A phenylalanine on a strand of the target, a cation transporter from Enterobacterales, lay amid a largely hydrophobic site bordered by helices with charged side chains. The starting design was a helical minibinder of 65 residues.

Target sequence: MESEELSGLMMLRRFVTVEHHIPGRIRLRFTNRLIPSLGKGKLEKLEALCHPDNTLRSYSLNTHTGSLLLEYDAKQINPAVLTQLFGADDIAAQHALEQLVQSLSPSS

Starting binder: SMKEILRELAKIMLEAASNAIDEFSIKELEGQIKFIRSLVKEDPDDEDLKKVLKKFEKALKKAQN

No experiment backed the structures or binding outcomes described here; all were computed. Every swap was made in the binder, and each mutant was compared with the best design up to that point, called the working design.

## Mutant 1: L9I+F35K

For L9I+F35K, the prediction was far worse binding. Binder Leu9 had rested against target Phe86, while binder Phe35 had covered target Glu5, Gly8, Leu9 and Leu12. The mutant could not be placed reliably. Charged lysine probably suited that mostly nonpolar patch poorly, though the branching of isoleucine may also have hurt.

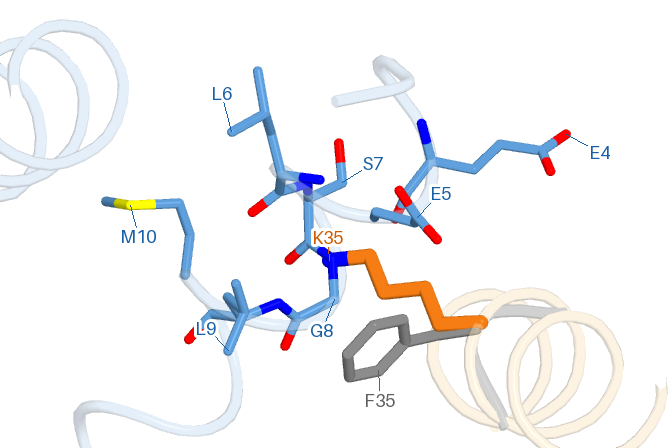
F35K laid onto the earlier pose near target Glu5, Gly8 and Leu9, with the old side chain gray, the new one orange and target residues blue. These views use one predicted model apiece and draw its polar contacts as dashes; only those that persist from model to model count as bonds in the text.

## Mutant 2: I12L+A16N

In silico, the affinity of I12L+A16N was about on par with the working design. Binder residue 12 shifted from target Phe30 to Leu38 and Lys42. Binder Asn16 still touched target Phe30 but lacked alanine's backbone hydrogen bond to target Asn32. Neither swap was kept.

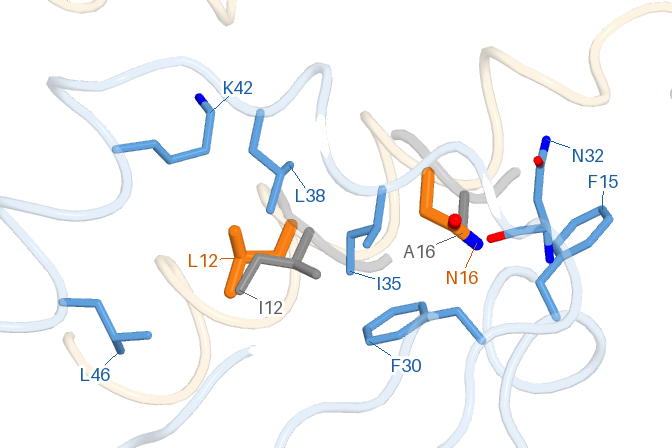
I12L+A16N beside target Phe30, Asn32, Leu38 and Lys42.

## Mutant 3: M2R+E8K+L14F

Predicted affinity after M2R+E8K+L14F stood far below that of the working design, and no trustworthy pose emerged. Binder Met2 had nestled among target Ile77, Leu100 and Leu104, binder Glu8 against target Lys45 and Leu46, and binder Leu14 against target Leu12. Charge in a hydrophobic patch, repulsion between lysines and crowding by phenylalanine were all plausible causes.

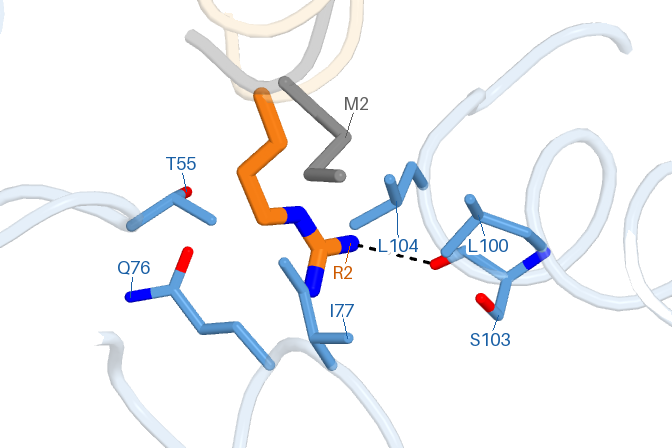
M2R near target Ile77, Leu100 and Leu104.

## Mutant 4: K3D+N19Q

Compared with the working design, the binder carrying K3D+N19Q showed a gain in predicted affinity. Binder residue 3 only grazed target Met1 and Val101 before and after, while binder residue 19 went from brushing target Arg33 and Ile35 to brushing Asn32 and Arg33. These faint contacts did not explain the gain. Both swaps were carried forward.

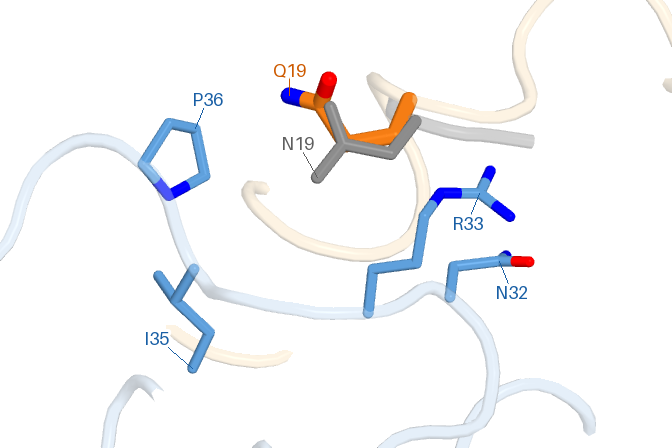
N19Q near target Asn32, Arg33 and Ile35.

## Mutant 5: A16S+K41R

The predicted outcome for A16S+K41R was essentially no change in affinity. Binder Ser16 kept alanine's packing against target Phe30 and added hydrogen bonds to target Asn32. Neither lysine nor arginine at binder position 41 found a lasting partner. The pair was set aside.

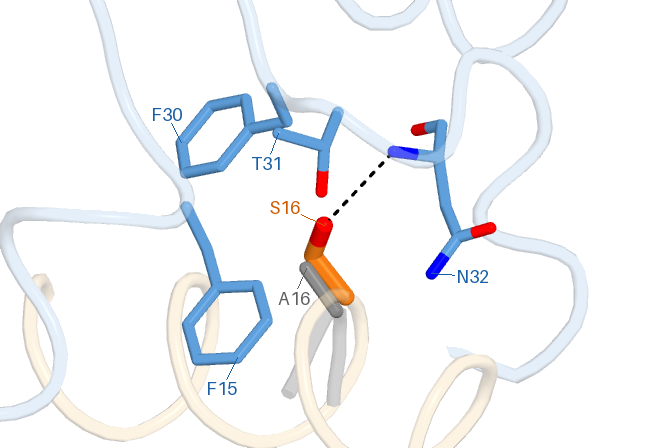
A16S beside target Phe30, Thr31 and Asn32.

## Mutant 6: E4W+F24W

For E4W+F24W, the computed verdict was far worse binding. Binder Trp4 touched target Leu49 as glutamate had, but binder Trp24 kept only target Phe15, where phenylalanine had also reached Met11. The binder's first helix lost contacts with target Thr55, Ile77 and Leu97, suggesting that one or both bulky rings disturbed its seating.

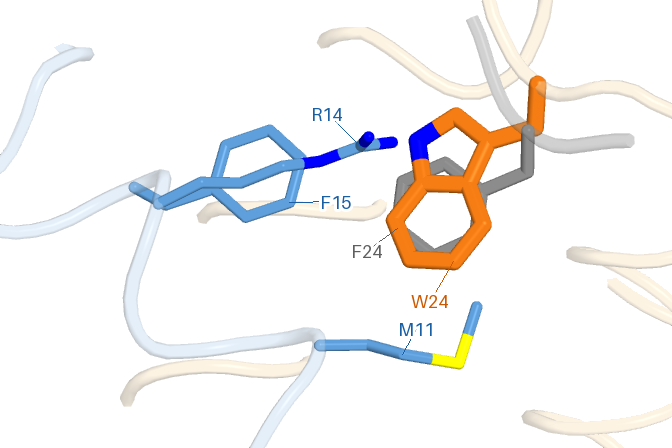
F24W near target Met11, Arg14 and Phe15.

## Mutant 7: S1D+E28P

In silico, the affinity of S1D+E28P declined sharply relative to the working design. Binder Ser1 had made no stable contact, whereas binder Glu28 had leaned on target Met11 and formed a salt bridge with target Arg14. The mutant's placement was uncertain. Proline was the likelier culprit, since it removes that charge and lacks the amide hydrogen a helix needs.

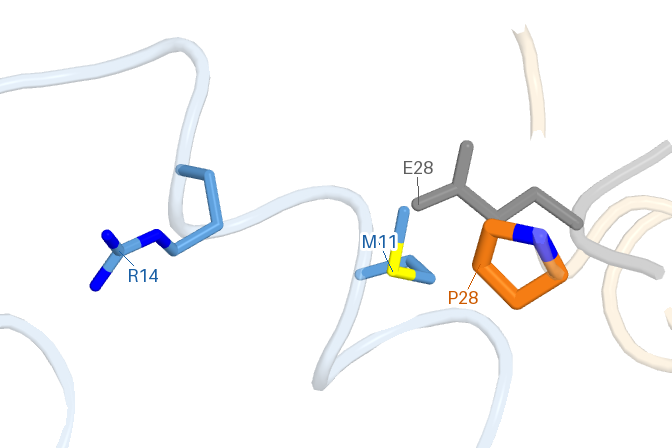
E28P near target Met11 and Arg14.

## Mutant 8: G31T+Q32M+S38I

Predicted affinity after G31T+Q32M+S38I stood far above that of the working design. On the binder's second helix, Thr31 reached target Ser7 and Met11, where glycine had made no steady contact. Binder Met32 gave up glutamine's hydrogen bond to the backbone of target Gly8 but stayed against Met11 and Leu12. Binder Ile38 extended serine's contact with target Glu5 to Glu2 and Glu4.

Broader, more hydrophobic packing along this target helix probably helped, although no single swap could be credited. All three entered the working design.

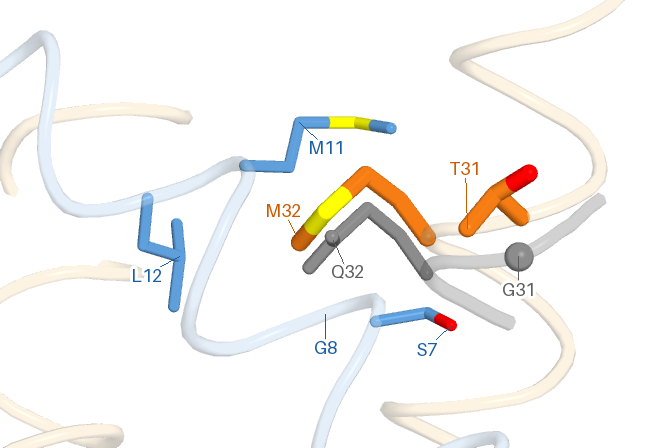
G31T+Q32M against target Ser7, Gly8, Met11 and Leu12.

## Mutant 9: I12L+A16S

Against the working design, the binder carrying I12L+A16S showed no real change in modelled affinity. Binder Leu12 retained target Phe30 but lost isoleucine's contacts with target Leu38, Leu43 and Leu68. Binder Ser16 added hydrogen bonds to target Thr31 and Asn32. The polar gains may have offset the lost packing, and the pair was not adopted.

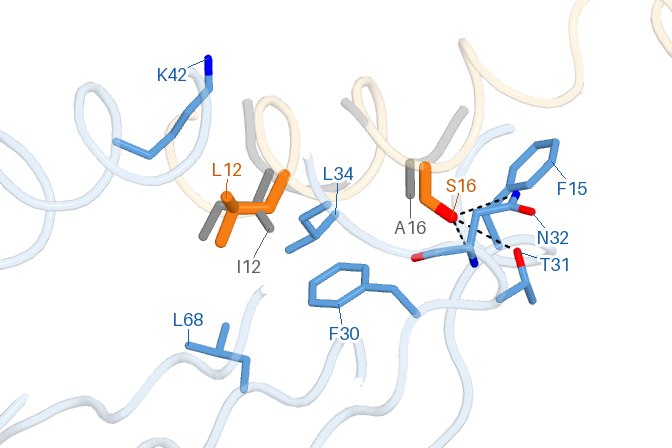
I12L+A16S near target Phe30, Thr31, Asn32 and Leu68.

## Mutant 10: M2D+E23T+I38L

The predicted outcome for M2D+E23T+I38L was a loss of affinity. Binder Asp2 left methionine's partners, target Ile77 and Leu100, to touch target Leu104 and hydrogen-bond to Thr55. Binder residue 23 still only skimmed target Arg14 and Phe15, and binder Leu38 met the same target glutamates as isoleucine. Lost hydrophobic packing at position 2 seemed the likeliest cause.

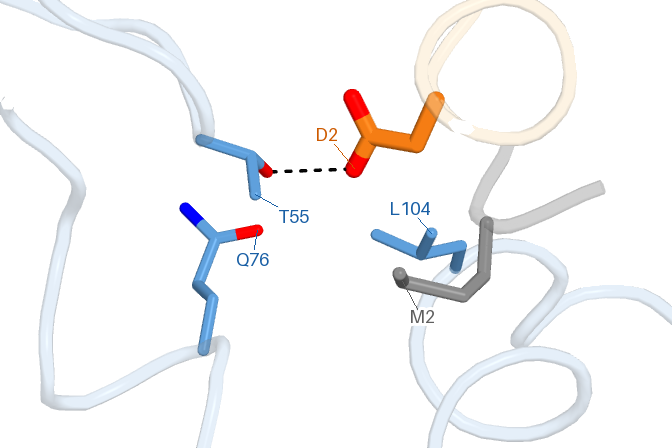
M2D, with the old binder laid onto the new pose, near target Thr55, Gln76 and Leu104.

## Mutant 11: A20G+E23Q

For A20G+E23Q, the prediction was no appreciable difference. Binder residue 20 remained at the fringe of target Phe15 and Asn32. Binder Gln23 settled against target Phe15, which glutamate had only grazed, while binder Phe24 lost target Met11. This looked like an even trade, and the working design stayed unchanged.

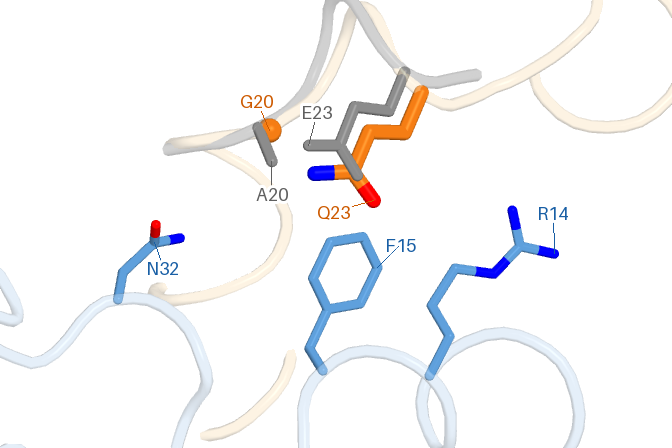
A20G+E23Q near target Arg14, Phe15 and Asn32.

## Mutant 12: E15Y+D46N

In silico, E15Y+D46N roughly matched the working design's affinity. Binder Glu15 had lain against target Leu34, Ile35 and Leu38 and hydrogen-bonded to the Ile35 backbone; tyrosine kept only Leu38. Binder residue 46, previously without a partner, just reached target Lys42. The contacts did not explain why the losses cost so little. Neither swap was retained.

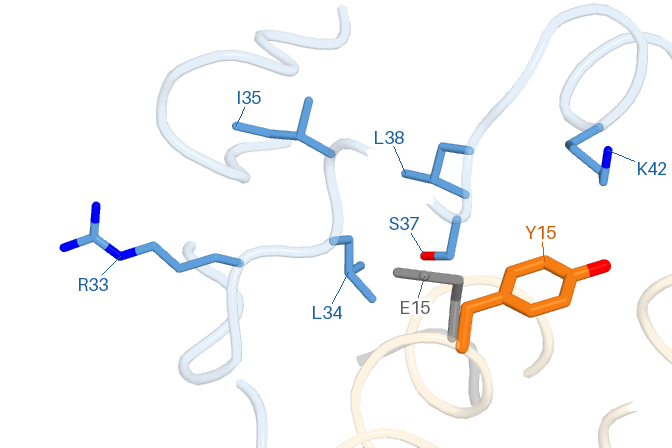
E15Y beside target Leu34, Ile35 and Leu38.

## Mutant 13: E8L+D48Q

Computed affinity after E8L+D48Q stood below that of the working design. Binder Leu8 kept glutamate's contacts with target Lys45 and Leu46 and added Lys42, but binder Gln48 lost aspartate's salt bridge to target Lys42. Both swaps removed negative charge beside target lysines, which plausibly weakened the attraction.

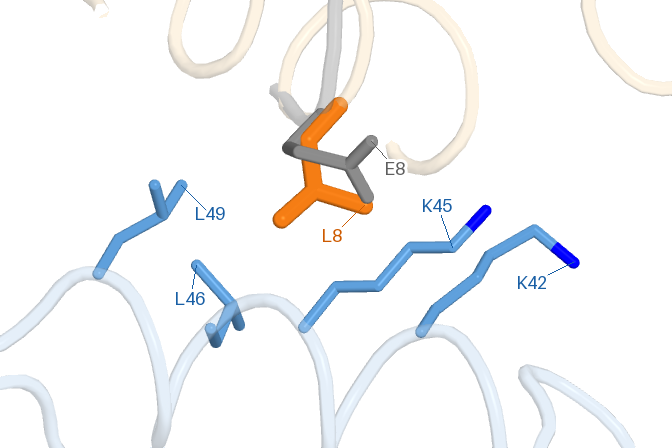
E8L near target Lys42, Lys45 and Leu46.

## Mutant 14: A16S+K41R

Compared with the working design, the binder carrying A16S+K41R showed a gain in predicted affinity. Binder Ser16 preserved alanine's contacts with target Phe30 and Asn32 and added a hydrogen bond to the Asn32 backbone. Binder Arg41 formed a salt bridge with target Glu2, where lysine had been unpaired. Both swaps were kept.

The same pair had made no difference in mutant 5. The intervening changes to the second helix may have positioned binder Arg41 to reach its partner.

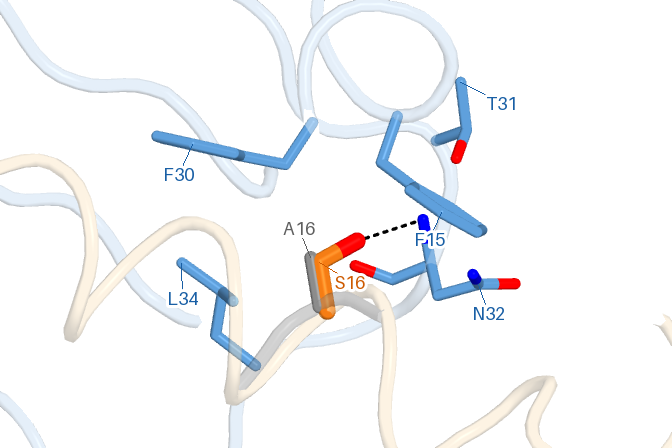
A16S near target Phe30, Asn32 and Leu34.

## Mutant 15: E8W+F35L+D48E

The predicted result of E8W+F35L+D48E was a loss of affinity. Binder Leu35 stayed on target Glu5 and Gly8 but no longer reached Leu9 and Leu12. Binder Trp8 held target Lys45 and Leu46, adding Leu68 and a hydrogen bond to the Lys42 backbone, while binder Glu48 preserved the salt bridge to target Lys42. The smaller side chain at 35, or the lost charge and added bulk at 8, may have outweighed the new contacts.

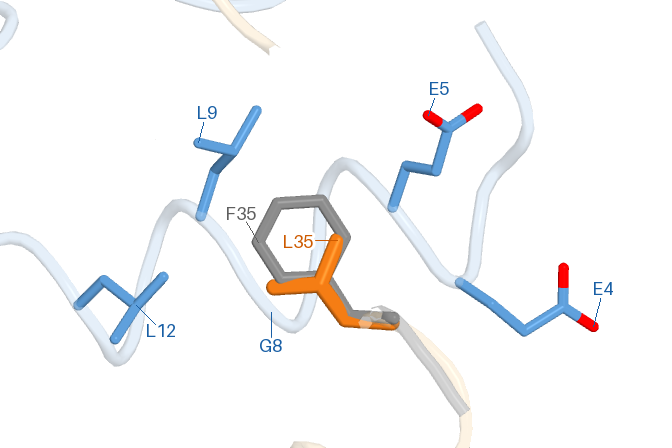
F35L near target Glu5, Gly8, Leu9 and Leu12.

## Mutant 16: E23W+F24Y

For E23W+F24Y, the computed verdict was worse binding. Binder Trp23 lost glutamate's light touch on target Arg14 and Phe15, while binder Tyr24 met target Met11 and Phe15 as phenylalanine had. Some contacts along the binder's first helix shifted, but none clearly explained the decline.

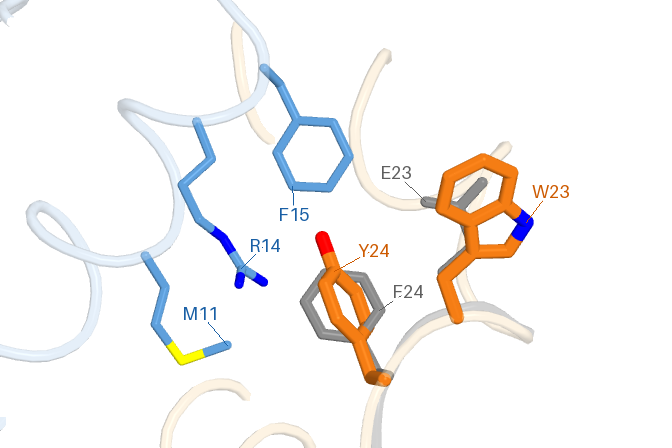
E23W+F24Y near target Met11, Arg14 and Phe15.

## What the predictions favored

The best design was mutant 14, which carried K3D+A16S+N19Q+G31T+Q32M+S38I+K41R and was predicted to bind far better than the start.

Final binder: SMDEILRELAKIMLESASQAIDEFSIKELETMIKFIRILVREDPDDEDLKKVLKKFEKALKKAQN

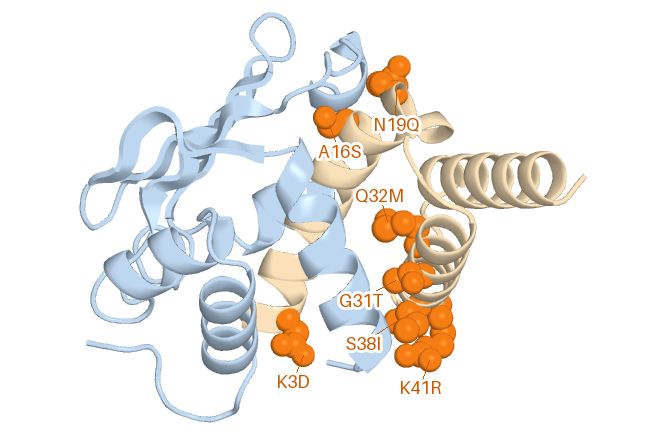
The final complex, with the target pale blue, the binder pale orange and side chains that differ from the start as orange spheres.

The predictions favored a hydrophobic face on the binder's first helix: Met2 against target Ile77 and Leu100, Leu9 against target Leu28, and Ile12 and Met13 around target Phe30. They also favored broad coverage of the target's first helix by binder Phe24, Thr31, Met32, Phe35 and Ile38. Around this core, the best model placed acidic binder residues 8, 28 and 48 by target Lys45, Arg14 and Lys42, respectively. It paired binder Arg41 with target Glu2, and the small, polar binder Ser16 with target Asn32.

Binder positions 12, 15, 16, 20 and 46 appeared tolerant of the swaps tried. The predictions disfavored mutants that put charge at binder position 2, removed the acid at 8, enlarged Phe24, placed proline at 28 or replaced the ring of Phe35. Because every swap came with others, these preferences remained inferences from combinations.